Engineer: The target is a DUF4262 domain-containing protein from Micromonosporaceae, possibly just one domain of it.

Its sequence is: MRGRNWQPTERTGGPIDEVFDNLRQNIPHLLIERLDVTHPSDDDNVYFLGVSPRPDLVQIDTAPHGQPPFIIEADQRIVTDDPLHAATTTRAWLDQLTA

The starting antibody Fv, numbered sequentially along each chain, is: VH: DVQLQESGPSLVKPSQTLSLTCSVTGDKIRRYSWSWIRKFPGNRLEYMGYVSVKGDPYYNPSLKSRISITRDTSKNQYYLDLNSVTTEDTATYYCANTDDGYWGQGTLVTVSA VL: DIVLTQSPATLSVTPGNSVSLSCRASQSVGNKLHWYQQKSHESPRLLIKAASTRLSGIPSRFSGSGSGTDFTLSINSVETEDFGMYFCQQNGGWPLTFGGGTKLEIK

Predicted structure:
């Protein structure tokens, strides 16, 4: 398995936690997985978001400790420092990909 | 099912750049890390490097910055460039994701004057 | 670099008998050791990941064991299709490295 379930109680300590809280409040059946590092040089600041039962529709990369910049990618890609912009973009793309 | 196919020249002259493409079908490459591995005459395997899920490259120090691995998620391809080749770079080159056991068929590249 | 030493270099076996292939690492790799089979003119085939996890579609006669520096691939009741090269590969340290291989051949 490429990622592990990122539980609602898990915290990075950074602004990405606010993004995930926003998305969980507004998207029923949201799935968030965090990358399991398989290469010793990789960092694990990569998250895969989907809507049950469809995992892995949107990817979010962060700096260590859940810090910006946030890189949001699906069919399109954006970079933002703003947690609200990250949340609204991710929600919009998840809505489109599950419509 | 994920499938990988190497493409590029089979013969390269010394001092030139060896350039290979790996084309991936069956899933999007942004979801995996992707490797280049070569097998020398005499069955010795060398892990050359990979491009991560974040798109960052990591190279075997033995290649002394001669190597470049990049990807193009829109084409679902990733690439190897190996600069300043010599006859010692003659090998079968594989693209692979070693974590999940996906390998291309391999392509023999001969470096010869 | 982490050196993986495979032994024996060549192992001759009669089909139906069991064998064990050794891989020893120059420093600990935890459980991050993988086993590949490569037959002539084929790509490597991943058999065992993370020391002991057999991939889907790999026959149950293949098993892996070990941790740290000493690892074993066991093949119970070798079949004729099992002959070929076997490589170990570590994912515990950078750069990733392969062993020199063990050739499994018919006795």
């Amino acid at each position: 398995m490429r990622g592990r379930n990122w539980q609602p109680t898990e915290r990075t300590g950074g602004p990405i936690d606010e993004v995930f809280d926003n998305l969980r409040q507004n998207i029923p059946h949201l799935l968030i997985e965090r990358l399991d590092v398989t290469h010793p040089s990789d960092d694990d600041n990569v998250y895969f978001l989907g809507v049950s039962p469809r995992p892995d529709l949107v990817q979010i990369d962060t700096a260590p400790h859940g810090q910006p910049p946030f890189i949001i990618e699906a069919d399109q890609r954006i970079v933002t420092d703003d947690p609200l912009h990250a949340a609204t973009t991710t929600r919009a793309w998840l809505d489109q990909l599950t419509a | 099912d994920v499938q990988l196919q190497e493409s590029g020249p089979s013969l390269v002259k010394p001092s030139q750049t060896l350039s290979l493409t790996c084309s991936v079908t069956g899933d999007k490459i942004r979801r995996y890390s992707w490797s280049w591995i070569r097998k020398f005459p005499g069955n010795r395997l060398e892990y050359m490097g990979y491009v991560s899920v974040k798109g960052d490259p990591y190279y075997n120090p033995s290649l002394k910055s001669r190597i470049s691995i990049t990807r193009d998620t829109s084409k679902n391809q990733y690439y190897l460039d190996l600069n300043s080749v010599t006859t010692e770079d003659t090998a079968t080159y594989y693209c692979a994701n070693t974590d999940d056991g996906y390998w291309g068929q391999g392509t023999l590249v001969t470096v010869s004057a | 670099d982490i050196v993986l030493t495979q032994s024996p270099a060549t192992l001759s076996v009669t089909p139906g008998n069991s064998v064990s292939l050794s891989c020893r690492a120059s420093q600990s790799v935890g459980n991050k050791l993988h086993w590949y089979q490569q037959k002539s003119h084929e790509s490597p085939r991943l058999l065992i990941k993370a020391a002991s996890t057999r991939l889907s579609g790999i026959p149950s006669r293949f098993s892996g064991s070990g941790s740290g520096t000493d690892f074993t691939l066991s093949i119970n009741s070798v079949e004729t299709e099992d002959f070929g090269m076997y490589f170990c590969q570590q994912n515990g340290g950078w750069p990733l490295t392969f062993g020199g291989g063990t050739k499994l051949e018919i006795k």

Analyst: Every structure here is a prediction, and every effect on binding is judged from how a model scores that interface, with nothing measured.

Engineer: What does heavy-chain Thr98 to Val, in CDR-H3, do?

Analyst: It is expected to reduce affinity. Thr98 only grazes target His39, and the variant has no reliable pose to inspect. Valine swaps a hydroxyl for a methyl, so that polar group may matter, but the contacts cannot confirm it. The starting design remains the parent sequence.

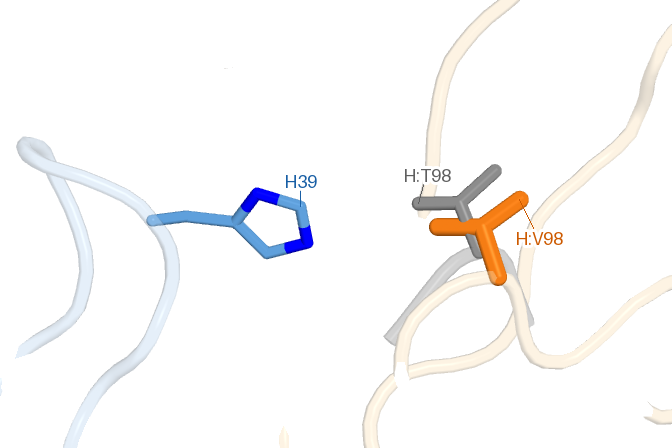
Heavy-chain Thr98 to Val near target His39, with the old side chain gray, the new one orange and target residues blue. Dashes in these pictures mark polar contacts in a single prediction; only those that persist from model to model count as bonds in the text.

Engineer: How about heavy-chain Arg31 to Ser, in CDR-H1?

Analyst: The two are about level by the score, so the parent sequence stays. Arg31 lies against target Asp56, forming a salt bridge and hydrogen bonding to its backbone, while its own backbone bonds to target Arg2. Serine simply rests against Arg2. Giving up so much at no apparent cost suggests that this arginine adds little overall.

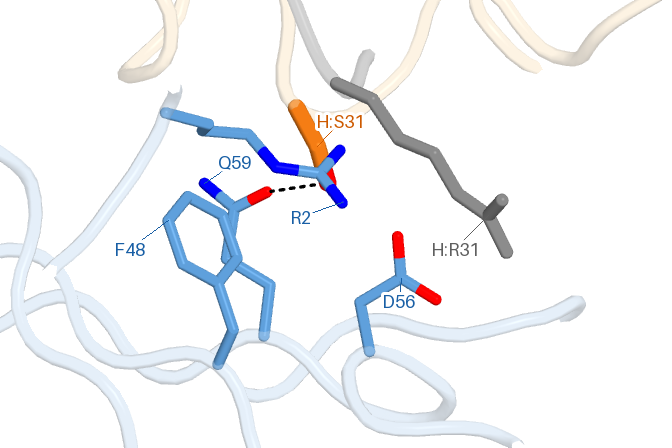
Heavy-chain Arg31 to Ser, with target Arg2, Phe48, Asp56 and Gln59.

Engineer: And heavy-chain Arg31 to Asp?

Analyst: That is expected to be a far weaker binder and is dropped. No dependable pose emerges. Since serine is tolerated, losing the salt bridge is unlikely to be the whole cause. More plausibly, the new negative charge is repelled by target Asp56.

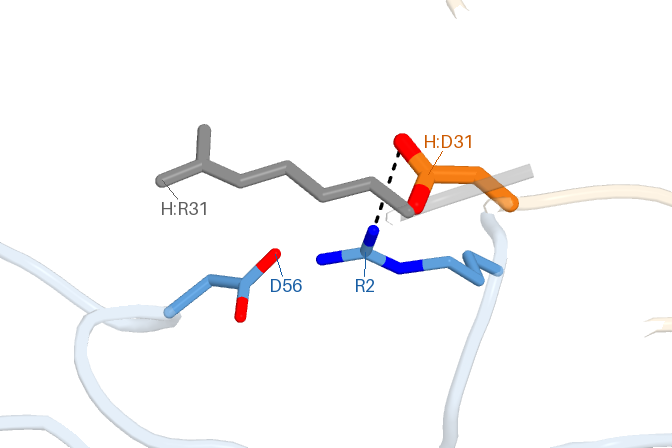
Heavy-chain Arg31 to Asp, with target Arg2 and Asp56.

Engineer: What happens with heavy-chain Ser33 to His together with light-chain Trp94 to Pro?

Analyst: The pair is computed to be favorable and enters the parent sequence. In CDR-H1, Ser33 hardly reaches target His39, whereas histidine packs against target His39 and Asp42 and hydrogen bonds to the latter. In CDR-L3, Trp94 only skims target Pro40 and Ser41, while proline settles against Pro40. Both seem to fit this target loop more closely, though neither can be credited alone.

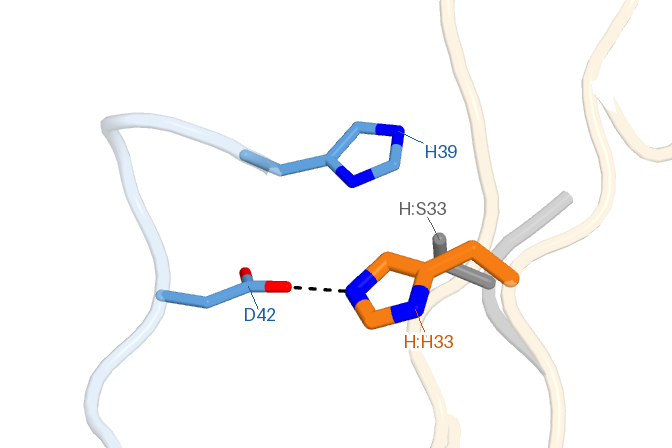
Heavy-chain Ser33 to His, with target His39 and Asp42.

Engineer: Where does heavy-chain Ser35 to Asp lead?

Analyst: To a variant that is inferior by the score, so serine stays. Neither residue keeps contact with the target, but the neighbors shift. Heavy-chain Arg30 gains a salt bridge to target Asp56, while heavy-chain Lys28 loses its bridge to target Asp75, and heavy-chain His33 and Tyr50 lose contacts with target Asp42. A charge at the base of CDR-H1 may disturb the binding surface indirectly.

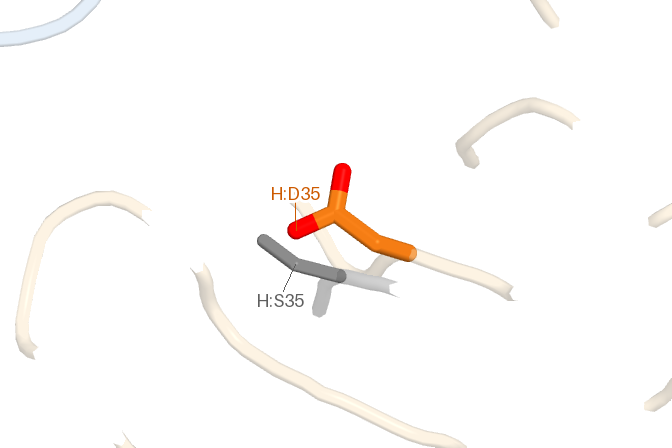
Heavy-chain Ser35 to Asp, with no target residue near enough to show.

Engineer: What about heavy-chain Tyr50 to Val, in CDR-H2?

Analyst: This change is expected to enhance affinity and is kept. Valine preserves the packing against target His39 but gives up tyrosine's hydrogen bond to target Asp42, and heavy-chain His33 also lets go of Asp42. In return, heavy-chain Tyr47 in the framework hydrogen bonds to His39, and heavy-chain Arg30 engages target Asp56 and Gln59. A compact hydrophobic side chain may give His39 room to settle while still supporting its ring.

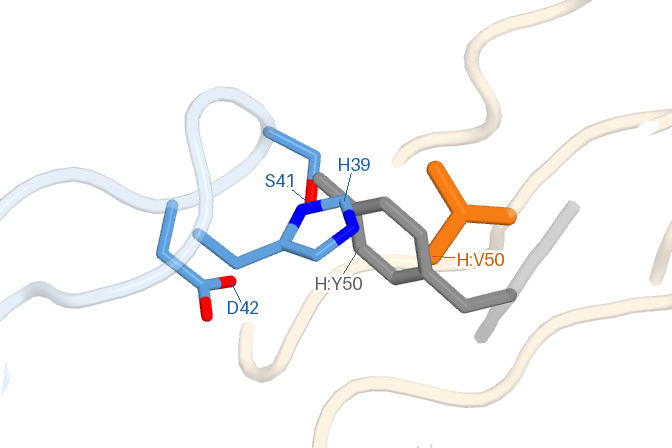
Heavy-chain Tyr50 to Val, with target His39, Ser41 and Asp42.

Engineer: How does light-chain Gly92 to Tyr, in CDR-L3, fare?

Analyst: It is superior by the score and joins the parent sequence. Glycine has no lasting target contact, and tyrosine only brushes target Pro40, while heavy-chain Tyr32 stops packing against target Arg2. These contacts do not explain the gain. Replacing a flexible glycine might steady the loop, but that is conjecture.

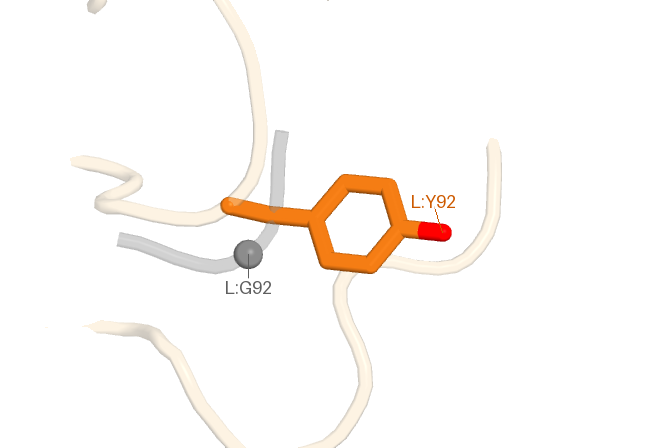
Light-chain Gly92 to Tyr, with no target residue within drawing range.

Engineer: Suppose we take heavy-chain His33 to Ser and light-chain Pro94 to Trp, restoring both original residues?

Analyst: The reversal is computed to be unfavorable, so His33 and Pro94 stay. Histidine's packing against target His39 gives way to glancing serine contacts with target His39, Ser41 and Asp42. Neither residue at light-chain position 94 holds a steady contact here, although light-chain Leu96 gains packing on target Pro40. The lost histidine packing is a plausible cause, but the changes again come together.

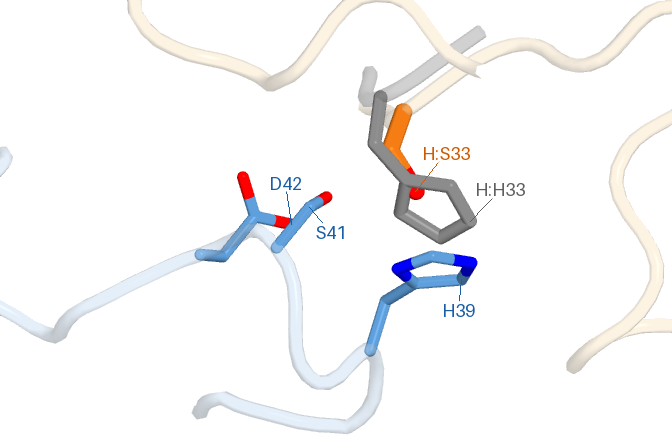
Heavy-chain His33 to Ser, with target His39, Ser41 and Asp42.

Engineer: What is the effect of light-chain Asn91 to Leu?

Analyst: Affinity is expected to fall sharply, and the change is discarded. The amide of this CDR-L3 asparagine hydrogen bonds to the backbone of target Thr38. Leucine is similar in size but cannot make that bond, and it scarcely touches target Pro40. Heavy-chain Tyr47 also loses its bond to target His39, and heavy-chain Ser52 leaves target Ser41. Despite some gains elsewhere, this suggests that Asn91 helps hold the whole target loop in position.

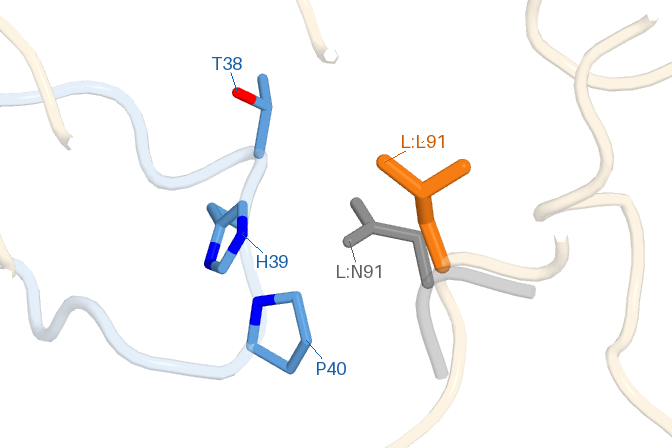
Light-chain Asn91 to Leu, with target Thr38, His39 and Pro40.

Engineer: And heavy-chain Val50 to Ser?

Analyst: It is far inferior by the score, so valine stays. Serine is left with only marginal contact to target His39, and the same heavy-chain Tyr47 and Ser52 contacts disappear. Tyrosine and valine both pack against His39, so this position seems to need enough nonpolar surface to support the ring, with valine the best fit of the three.

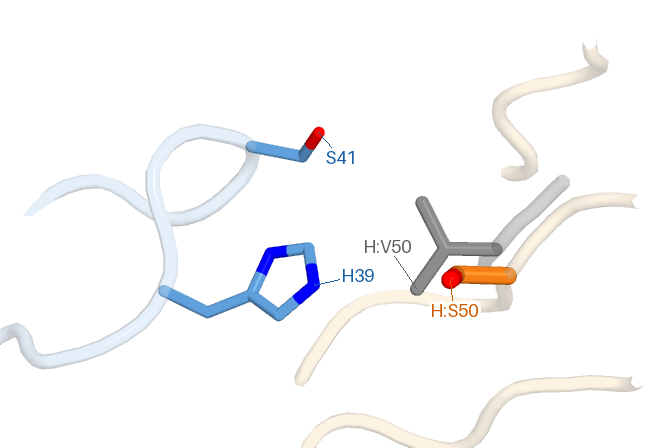
Heavy-chain Val50 to Ser, with target His39 and Ser41.

Engineer: What comes of heavy-chain Lys54 to Tyr, in CDR-H2?

Analyst: The variant is expected to be a much weaker binder and is set aside. Lys54 forms a salt bridge with target Asp43, hydrogen bonds to the backbone of target Thr62, and lies along target Asn45, Val46 and Asp61. The tyrosine variant cannot be placed with confidence. A flexible chain with a positive tip probably suits this acidic site in a way that a rigid, neutral ring cannot.

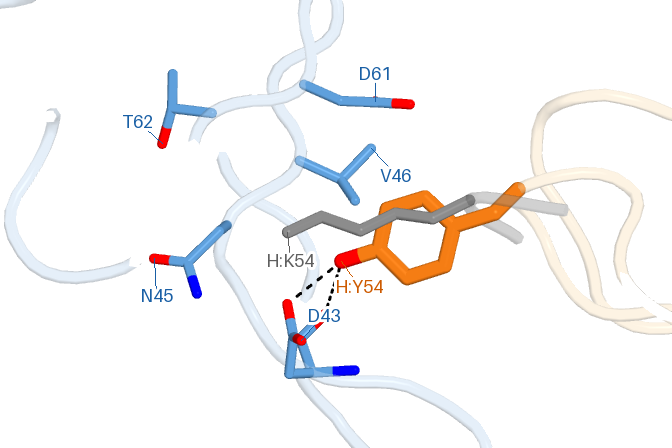
Heavy-chain Lys54 to Tyr, with target Asp43, Asn45, Val46, Asp61 and Thr62.

Engineer: How does heavy-chain Arg30 to Tyr, in CDR-H1, compare?

Analyst: It is computed to be strongly unfavorable, and arginine is retained. Tyrosine still packs against target Gln59 and Glu73 and adds target Ala74, but the salt bridge to target Asp56 and the hydrogen bond to Gln59 are gone. Packing alone apparently cannot replace a positive hydrogen bond donor among these acidic and polar groups.

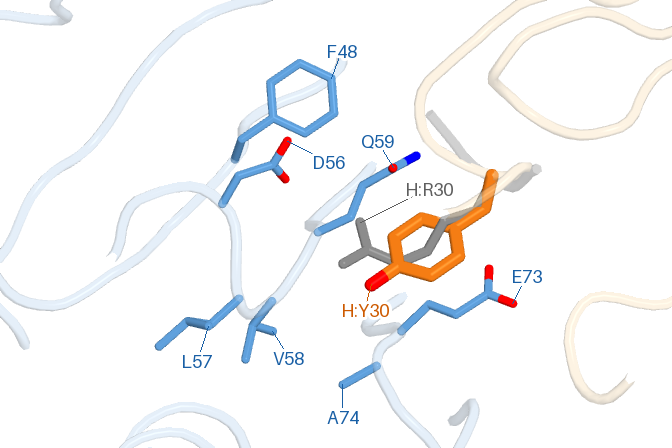
Heavy-chain Arg30 to Tyr, with nearby target residues including Asp56, Gln59, Glu73 and Ala74.

Engineer: What about heavy-chain His33 to Arg combined with light-chain Tyr92 to Leu?

Analyst: Together they are expected to reduce affinity greatly, and neither is kept. Arginine still packs against target His39 and adds a salt bridge to target Asp42, while leucine loses tyrosine's faint touch on target Pro40. Meanwhile heavy-chain Val50 comes off His39, heavy-chain Arg30 loses its bond to target Gln59, and heavy-chain Lys54 leaves target Asn45. Either change could be responsible, but a new salt bridge evidently does not guarantee a better predicted interface.

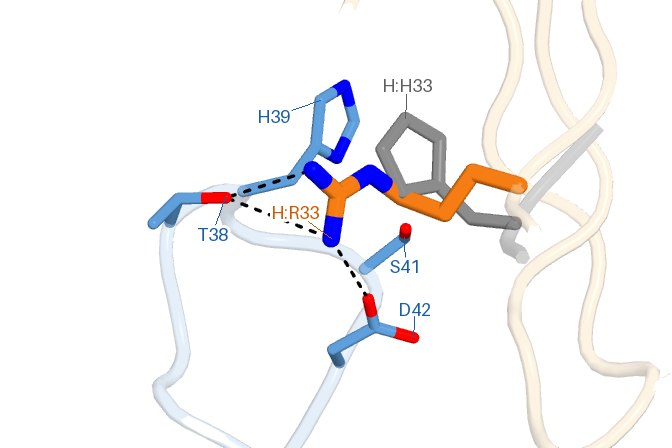
Heavy-chain His33 to Arg, with target Thr38, His39, Ser41 and Asp42.

Engineer: And heavy-chain Tyr32 to Lys, in CDR-H1?

Analyst: This variant is inferior by the score, leaving the parent sequence as it is. Tyr32 has no steady target contact at this stage, but lysine puts a positive charge close to target Arg2, and repulsion is a likely cost. Heavy-chain Arg30 also loses packing on target Gln59, as does heavy-chain Asp99 on target His39.

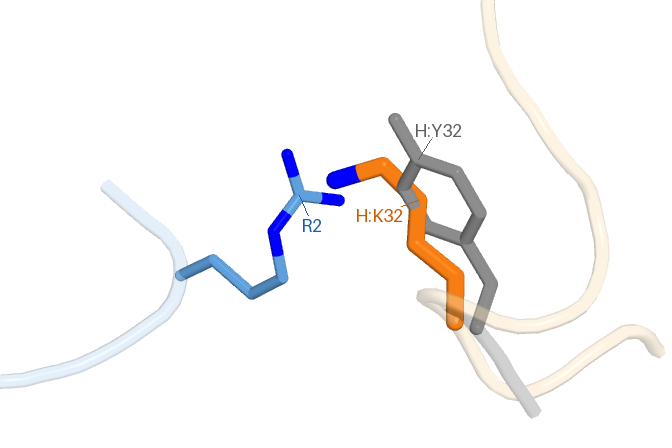
Heavy-chain Tyr32 to Lys, with target Arg2.

Engineer: What does heavy-chain Arg31 to Gly do?

Analyst: It is expected to be a stronger binder and is carried forward. Arginine's contacts with target Asp56 go, and the glycine backbone hydrogen bonds to target Arg2 and Gln59. Heavy-chain Lys28 now bonds to the Asp56 backbone, while the heavy-chain Arg30 backbone and Tyr32 engage Arg2. Removing the side chain may let CDR-H1 lie closer to the target. In an earlier parent sequence, serine was neutral and aspartate costly, which fits a position that needs no salt bridge and tolerates negative charge poorly.

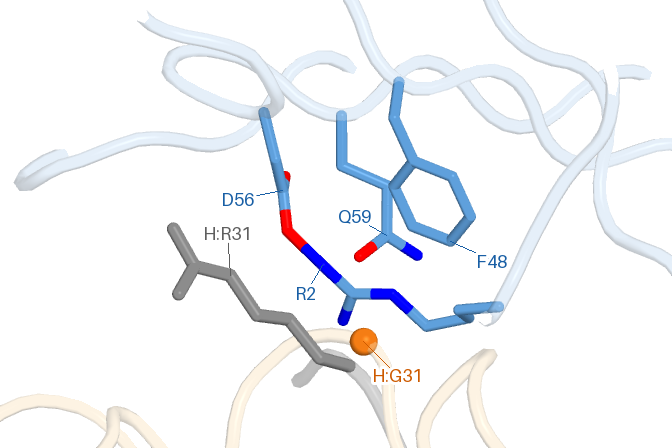
Heavy-chain Arg31 to Gly, with target Arg2, Phe48, Asp56 and Gln59.

Engineer: Which design is best overall?

Analyst: The one carrying heavy-chain Arg31 to Gly, Ser33 to His and Tyr50 to Val, plus light-chain Gly92 to Tyr and Trp94 to Pro. It is far superior to the start by the score, and its interface is predicted with confidence.

Its sequence is: VH: DVQLQESGPSLVKPSQTLSLTCSVTGDKIRGYHWSWIRKFPGNRLEYMGVVSVKGDPYYNPSLKSRISITRDTSKNQYYLDLNSVTTEDTATYYCANTDDGYWGQGTLVTVSA VL: DIVLTQSPATLSVTPGNSVSLSCRASQSVGNKLHWYQQKSHESPRLLIKAASTRLSGIPSRFSGSGSGTDFTLSINSVETEDFGMYFCQQNYGPPLTFGGGTKLEIK

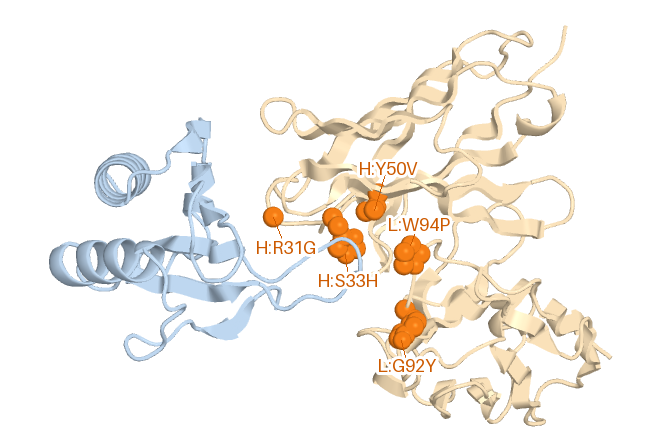
The whole final complex, with the target pale blue, the binder pale orange and side chains that differ from the start as orange spheres.

Engineer: So what does this target want from a binder?

Analyst: The predictions favor a close fit around the target loop from Thr38 to Asp43. Light-chain Asn91 and heavy-chain Asp99 supply hydrogen bonds to Thr38. Target His39 is best served by compact, hydrophobic heavy-chain Val50, alongside heavy-chain His33 and a hydrogen bond from heavy-chain Tyr47. His33 is supported only jointly with light-chain Pro94, and light-chain Tyr92 is favored for unclear reasons.

They also favor long, positive side chains at the acidic sites: heavy-chain Lys54 toward target Asp43 and Asp61, and heavy-chain Arg30 toward target Asp56, Gln59 and Glu73. Next door, heavy-chain position 31 does best as glycine, offering its backbone to target Arg2 and Gln59.

They disfavor tyrosine in place of either of those positive residues, leucine at light-chain 91, and, in the heavy chain, aspartate at 31 or 35, serine at 50, valine at 98, and lysine at 32, where it faces target Arg2.